# Fitting a helical minibinder to a HIT domain-containing protein

A surface that mixes nonpolar side chains with acids and bases poses a double problem: a binder must cover the greasy parts without stranding charges away from water. The target here, a HIT domain-containing protein, presents such a surface.

Target sequence: MQAMRTLDFLDGTTFTVSRDTCRGCFMNDHDHELPPILVPVLDDGIITVRQDAEWAVPGFMIVGIRPHLGSIGQMPLDLAHRLTTVMHVLRQAMDEFPDICAVQTYQEEKLDRPHYHTWMLPLWKSTMDRHTINPRIYESSIARYLELFEFPHHREAIHDCAARIQDFLRGSDLLRRQGFLPRTPPVASRPGSHHLGGEPIPCV

Starting binder sequence: SDDAAVEELRRIVDDAVPELRRLGAERNIRGIRKHKQRTEAIAERYLERFKRNGDPDAAQRGLEIEDELESVAADLRFALRDS

Modelled complex:
């Protein structure tokens, strides 16, 4: 118990944890204590899909797993296949948003005890045009893009995107046949999900 | 003159960068955001002055200085990501 650190969440919520605490494991073990928007839109007990915890980009989904496995190579093959199926349908769900012109998929293995997760980051054309930015994952432009979104300003858009993505996933015959039955309540039925208080939405 | 004001803005941002990097070394994301926001509020007053004076060189140099602040803060937060 020598050192502590802070886990910061997109809405300003923080937790003080030990230095060696894995954020992925922490989130998986503390669903009920997290901001409501971070409750998974898909959760089959192993695979989770939820809004990113750090940046307020609407529709920014993290595809993760509850067990602490560091890479796709450490997964049982059937889990790796199911993960690909989820990503396939999730990418199709993002096609329901005409303003999303691309989705950046990025998988990073942290050097110290990685916990598998994959970004699915929508690039919103209207935002890119307004700010004259073309984000690239290997350049500072991706960091600059992520910073364009602030939770107080994008709270409603984040909830709307999560709800629409969840509805799409719930309506997928492929996911139903593969046993991805919903284990989480609809986004619209979560505590505070119908609104999170006075939320101004200036265009970014 | 606006040259002096541009140099003052440069000093303000140059002074903010080491503090942002120290906060980054502490993994203090909230501190980074707060210090960036305070520095931006000051910088905005200079940028408004340059715009009102109609000095395109000062305005451009001021925007480049502010761009550096934004890039440093964004890169630090990105490097500290847990996701």
């Amino acid at each position: 118990m020598q050192a502590m650190r802070t886990l910061d969440f997109l809405d300003g919520t923080t937790f003080t944890v030990s230095r060696d605490t894995c954020r992925g494991c922490f989130m998986n073990d503390h669903d009920h204590e997290l901001p409501p928007i971070l409750v998974p839109v898909l959760d089959d007990g192993i695979i989770t899909v939820r809004q990113d915890a750090e940046w307020a980009v609407p529709g920014f989904m993290i595809v993760g797993i509850r067990p602490h496995l560091g890479s796709i190579g450490q997964m049982p093959l059937d889990l790796a296949h199911r993960l690909t199926t989820v990503m396939h349908v999730l990418r199709q769900a993002m096609d329901e948003f005409p303003d999303i012109c691309a989705v950046q998929t990025y998988q990073e293995e942290k050097l110290d005890r990685p916990h598998y997760h994959t970004w699915m980051l929508p690039l919103w054309k209207s935002t890119m045009d307004r700010h004259t930015i073309n984000p690239r994952i290997y350049e500072s432009s991706i960091a600059r893009y992520l910073e364009l979104f602030e939770f107080p300003h994008h709270r409603e858009a984040i909830h709307d995107c999560a709800a629409r993505i969840q509805d799409f996933l719930r309506g997928s015959d492929l996911l139903r046949r593969q046993g991805f039955l919903p284990r989480t309540p609809p986004v619209a039925s979560r505590p505070g999900s119908h609104h999170l208080g006075g939320e101004p939405i200036p265009c970014v | 003159s606006d040259d002096a004001a541009v140099e003052e803005l440069r000093r303000i941002v140059d002074d903010a960068v080491p503090e942002l990097r120290r906060l980054g070394a502490e993994r203090n994301i909230r501190g980074i955001r707060k210090h960036k926001q305070r520095t931006e509020a000051i910088a905005e007053r200079y940028l408004e002055r340059f715009k009102r004076n109609g000095d395109p060189d000062a305005a451009q140099r001021g925007l480049e200085i502010e761009d550096e602040l934004e890039s440093v803060a964004a890169d630090l937060r990105f490097a500290l990501r847990d996701s």

The 83-residue binder initially meets the target mainly through its third helix and C-terminal tail. Each trial mutates the current lead, the best design so far, and is compared with it. All structures and binding changes are computed predictions, unconfirmed by measurement.

## The tail and the helices before it

Trial 1 combines D75P+R81T, and the result is expected to be a much weaker binder. In the starting design, binder Asp75 hydrogen-bonds to target Ser140, while binder Arg81 lies against target Trp55, hydrogen-bonds to Tyr106 and forms a salt bridge with Glu108. The variant cannot be placed reliably on the target. Proline may distort helix 3, and threonine lacks arginine's reach and charge, but their effects cannot be separated.

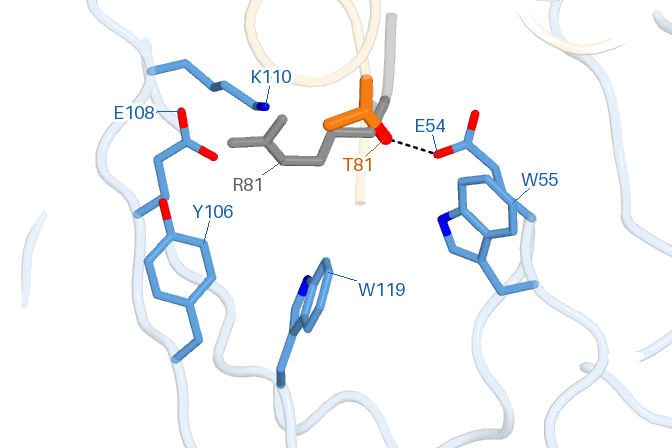
R81T, with the old side chain gray, the new one orange and target residues, including Trp55, Tyr106 and Glu108, blue. The close-ups each come from a single predicted structure, whose polar contacts are dashed; the text follows the consensus of the predictions, so the two can differ.

Trial 2, E40R, is expected to give a stronger binder. Glu40, on binder helix 2, has no steady partner, whereas Arg40 forms a salt bridge with target Glu150. Binder Arg33 also gains one with target Asp8. Reversing the charge near a target acid probably explains the gain, and this variant becomes the current lead.

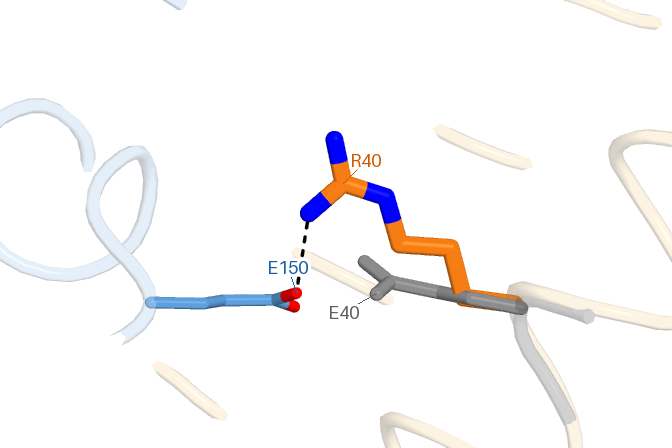
E40R beside target Glu150, with the old binder laid onto the new pose.

With D82Q, trial 3 is expected to yield a much weaker binder. Asp82 in the binder's tail pairs with target Arg5 and Arg23, and its backbone hydrogen-bonds to target Glu54. No dependable complex emerges with glutamine, suggesting that a neutral amide cannot replace a carboxylate near these arginines.

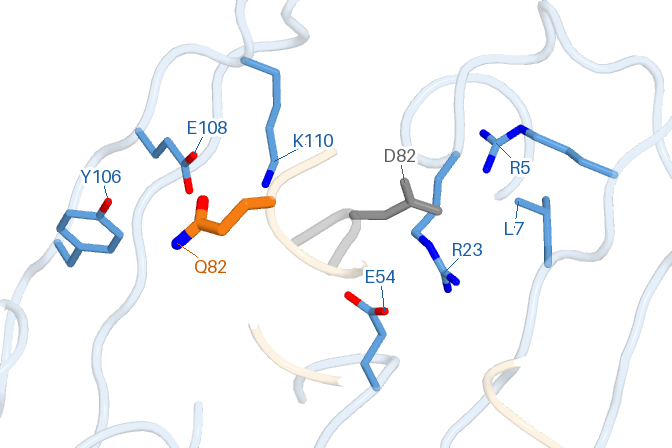
D82Q laid onto the earlier pose, near target Arg5, Arg23 and Glu54.

## The helical face and its charged borders

Trial 4 introduces Q37R+F78L, and a much weaker binder is expected. In the current lead, Gln37 on helix 2 rests against target Glu150, and Phe78 on helix 3 covers target Ile142, Ala143 and Leu146. The variant has no trustworthy placement. Leucine may fill this nonpolar patch poorly, though Q37R could also contribute.

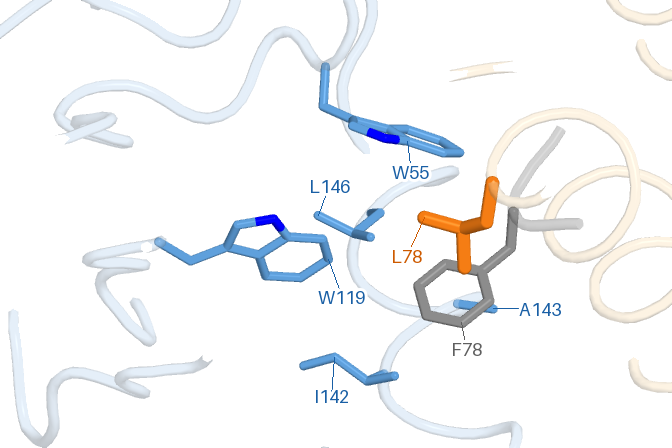
F78L among target Trp55, Trp119, Ile142, Ala143 and Leu146.

The S71Q variant of trial 5 is expected to be a comparable binder. On binder helix 3, Ser71 hydrogen-bonds to target Arg144, while Gln71 reaches the backbone of target Ser140 instead. Binder Arg33 loses its bridge to target Asp8. One hydrogen bond apparently substitutes for another, and the current lead keeps serine.

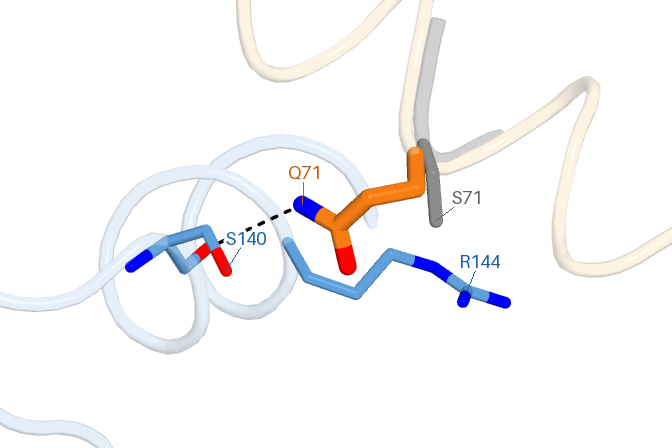
S71Q with target Ser140 and Arg144.

In trial 6, R77P is expected to make a much weaker binder. Arg77, on binder helix 3, leans on target Trp55, pairs with Glu147 and hydrogen-bonds to the backbone of Glu54. With proline, the bound arrangement is uncertain. Proline lacks the amide hydrogen that helical bonding needs, so backbone disruption may compound the lost contacts.

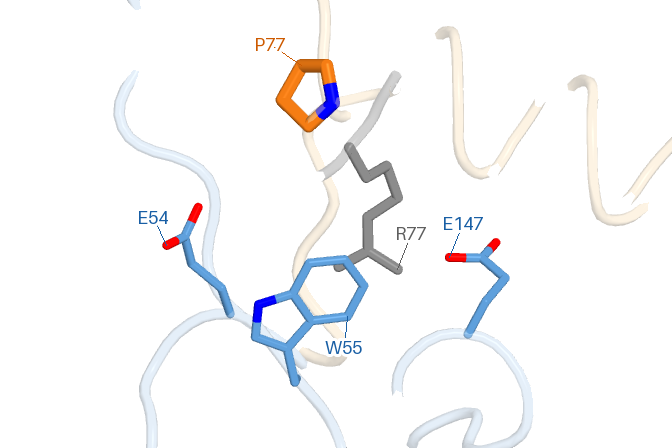
R77P laid onto the earlier pose, near target Glu54, Trp55 and Glu147.

Trial 7 tests D82T, which is expected to be a much weaker binder. Threonine cannot reproduce the salt bridges from binder Asp82 to target Arg5 and Arg23, and no reliable complex is found. Two neutral residues of different shape now fare alike, pointing to charge as the missing property.

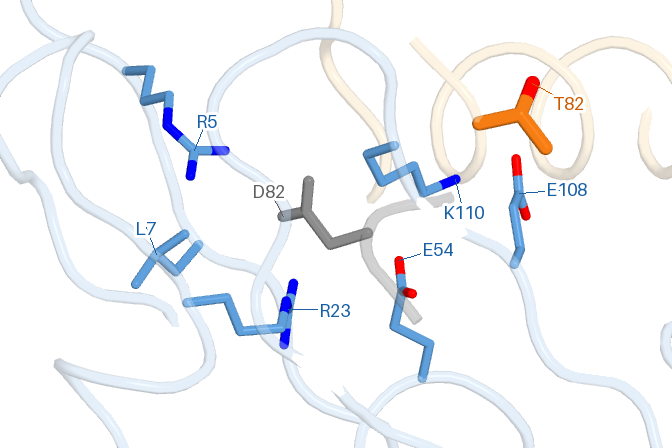
D82T laid onto the earlier pose, near target Arg5, Arg23 and Lys110.

For R40K, in trial 8, the expectation is a binder of similar strength. Lysine preserves the salt bridge to target Glu150. Binder Gln37 gains a hydrogen bond to that acid, while binder Arg33 loses its pairing with target Asp8. Either positive side chain seems to serve, and Arg40 stays.

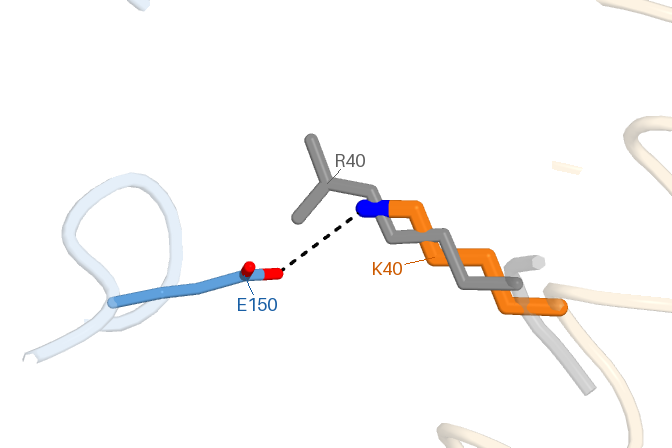
R40K beside target Glu150.

## Around the target's tryptophans

Trial 9 makes F78M alone, and the variant is expected to be a much weaker binder. The ring of binder Phe78 lies over target Ile142, Ala143 and Leu146, whereas the methionine variant finds no convincing position. Since methionine is also nonpolar, the patch probably favors the ring's breadth and rigidity.

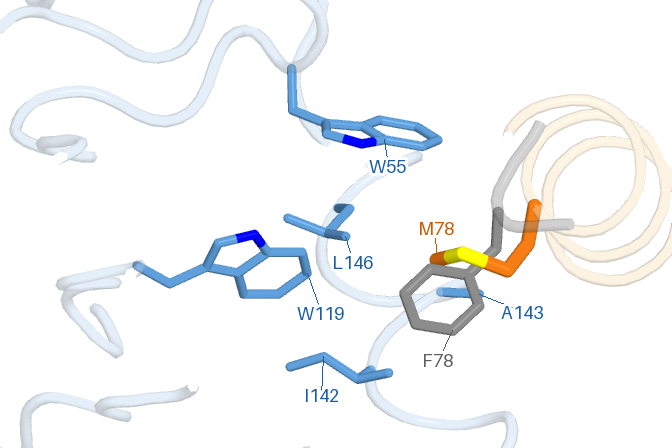
F78M facing target Ile142, Ala143 and Leu146, with Trp55 and Trp119.

R77F, in trial 10, is expected to produce a much weaker binder. Phenylalanine cannot keep the polar links from binder Arg77 to target Glu54 and Glu147. It could in principle meet target Trp55, but the complex is poorly defined, perhaps because a bulky ring does not fit here.

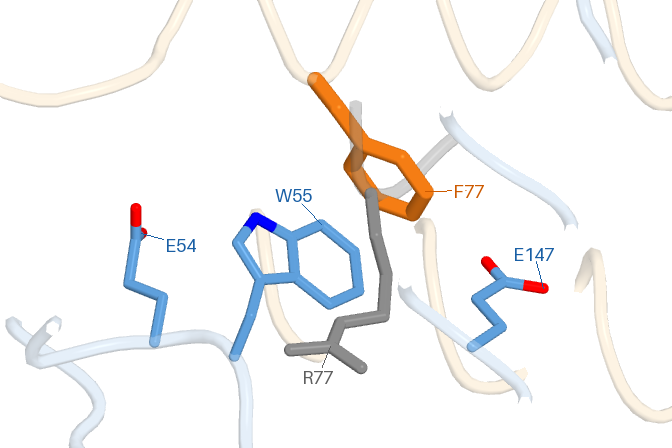
R77F with target Glu54, Trp55 and Glu147.

Trial 11 pairs F78M+R81K and is expected to give a much weaker binder. Binder Met78 retains only target Ala143 from the nonpolar patch, and binder Lys81 pairs with target Glu54 in place of Glu108. The binder shifts, gaining contacts with target Arg130 and Leu148, while its Asp82 loses the bridge to target Arg5. F78M is already damaging alone, so lysine's own effect remains unknown.

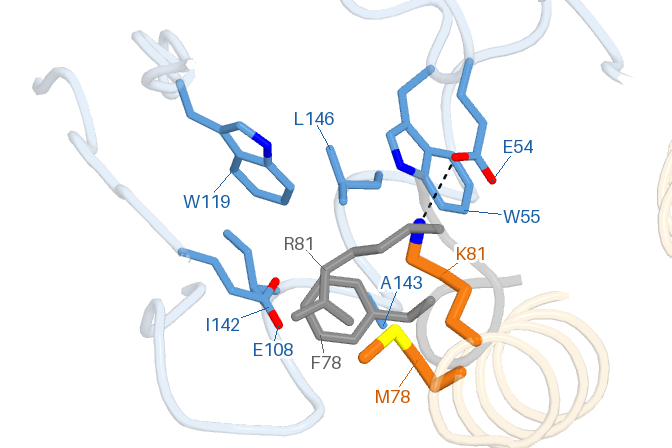
F78M+R81K with target Glu54, Glu108, Ile142, Ala143 and Leu146.

Trial 12 changes the binder's terminal residue with S83L, and a weaker binder is expected. Ser83 hydrogen-bonds to target Asp52 and Glu54, while leucine instead settles against target Arg23 and His117. The new packing apparently does not repay the lost polar bonds.

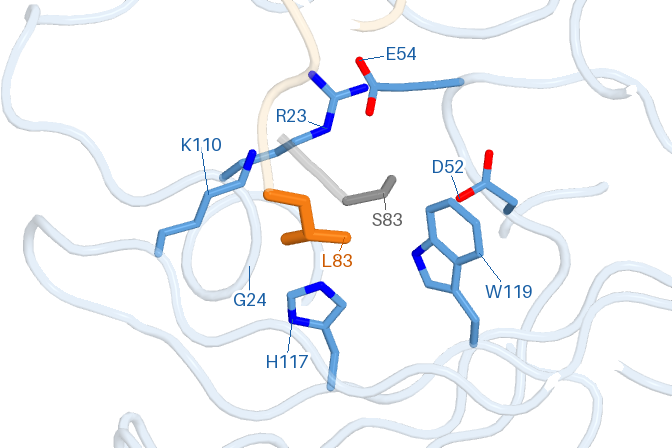
S83L among target Arg23, Asp52, Glu54 and His117.

The R81Y variant in trial 13 is expected to be a much weaker binder. Binder Arg81 pairs with target Glu108 and makes a backbone hydrogen bond to target Lys110, despite their like charges. Tyrosine would remove that repulsion, yet gives no dependable placement. Losing the salt bridge, or accommodating the ring, probably costs more.

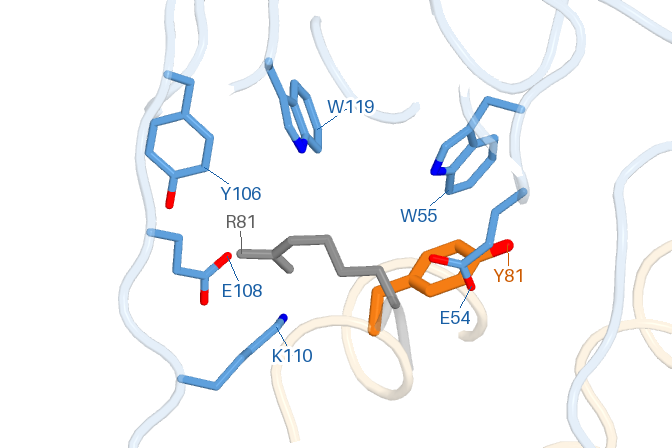
R81Y laid onto the earlier pose, near target Trp55, Glu108 and Lys110.

Trial 14, R77A+R81Y, is expected to yield a much weaker binder. The mutations remove the binder's salt bridges to target Glu147 and Glu108, and its position becomes uncertain. Because R81Y alone causes a large predicted loss, this says little about alanine at position 77.

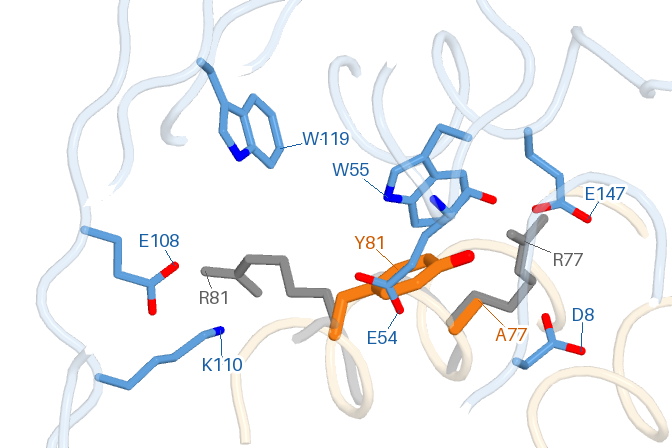
R77A+R81Y laid onto the earlier pose, near target Trp55, Glu108 and Glu147.

## Where helix meets helix

In trial 15, A74G is expected to make a much stronger binder. Ala74, on binder helix 3, presses against target Ala143, Arg144 and Glu147, while glycine only grazes target Trp55, Ala143 and Glu147. Elsewhere, binder Leu63 gains contact with target Arg130, and binder Asp67 touches and hydrogen-bonds to target His131. Binder Arg81 loses both its hydrogen bond and its like-charge approach to target Lys110, and binder Ser83 loses its bond to target Asp52.

Glycine usually destabilizes a helix, but removing the methyl group may let this one seat more favorably. The current lead now carries E40R+A74G.

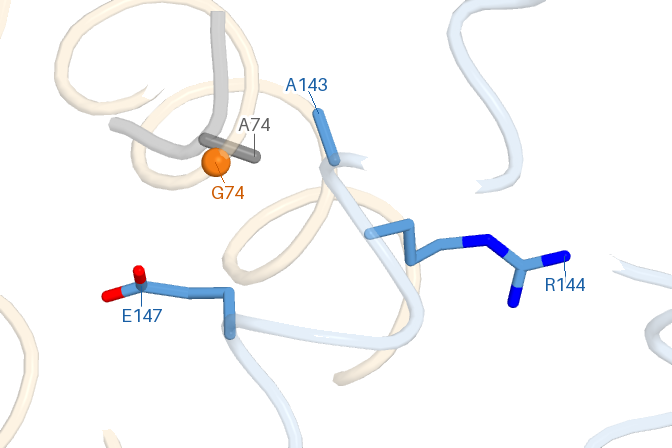
A74G opposite target Ala143, Arg144 and Glu147.

Trial 16 introduces E70Y, expected to be a weaker binder. Glu70, on binder helix 3, touches target Leu148 but lies near the like charges of target Glu147 and Glu150. Tyrosine removes that repulsion and contacts Glu147 and Leu148, so these local changes do not explain the result. Binder Arg40 does lose a hydrogen bond to the Leu148 backbone, possibly through crowding by the ring.

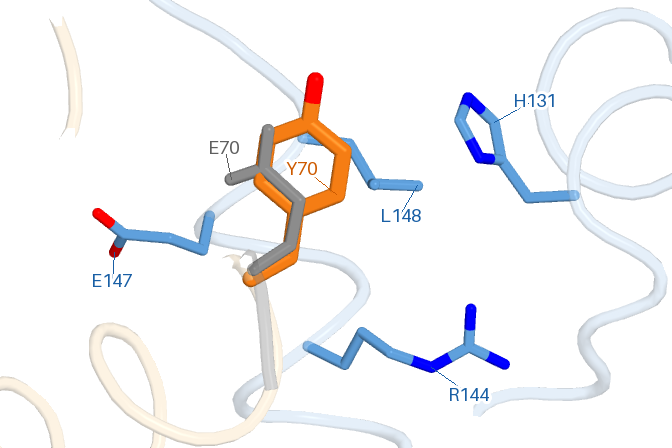
E70Y with target His131, Arg144, Glu147 and Leu148.

With E70I+R77V, trial 17 is expected to give a stronger binder. Binder Ile70 replaces the acid and nestles against target Arg144, Glu147 and Leu148. Binder Val77 keeps contact with target Trp55 but gives up arginine's links to Glu54 and Glu147. Binder Arg33 now pairs with Glu147, perhaps compensating. Neither mutation is tested alone, so the credit belongs to the pair, and both are kept.

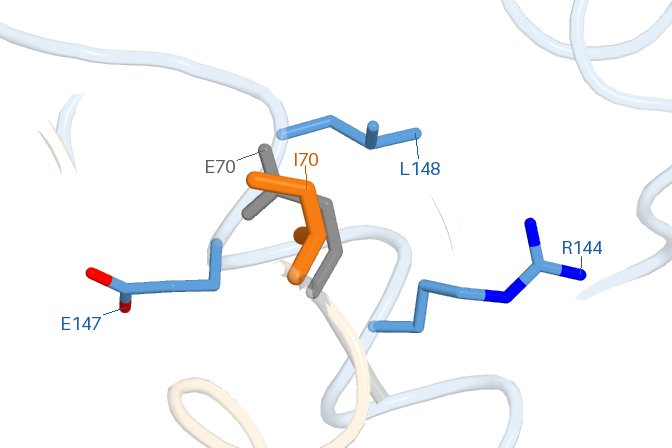
E70I against target Arg144, Glu147 and Leu148.

## The interface as a whole

The best design carries E40R+E70I+A74G+R77V and is expected to be a much stronger binder than the start.

Final sequence: SDDAAVEELRRIVDDAVPELRRLGAERNIRGIRKHKQRTRAIAERYLERFKRNGDPDAAQRGLEIEDELISVAGDLVFALRDS

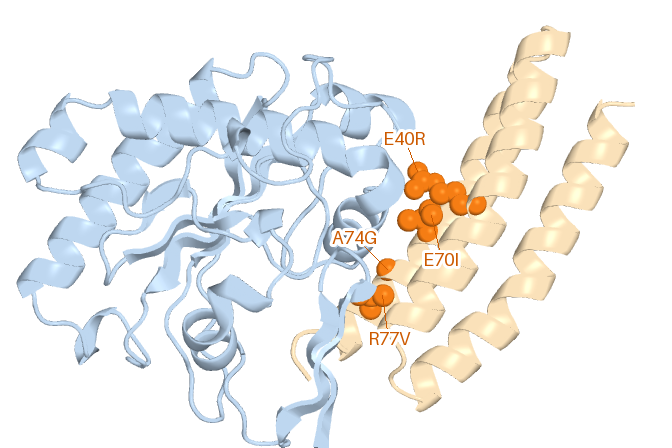
The final complex, with the target pale blue, the binder pale orange and the side chains that differ from the start as orange spheres.

The predictions favor a binder anchored by an aromatic ring at position 78, over target Trp55, Ile142, Ala143 and Leu146. They favor a polar tail beside it: arginine at 81 for target Glu108, aspartate at 82 for target Arg5 and Arg23, and serine over leucine at 83. On helix 2, either arginine or lysine at 40 complements target Glu150. Along helix 3, they prefer glycine at 74 and, in that background, isoleucine at 70 together with valine at 77, while 71 accepts serine or glutamine.

The same predictions argue against proline in helix 3, neutral replacements at 81 or 82, a flexible chain in place of the ring at 78, and bulky aromatic residues at 70 or 77.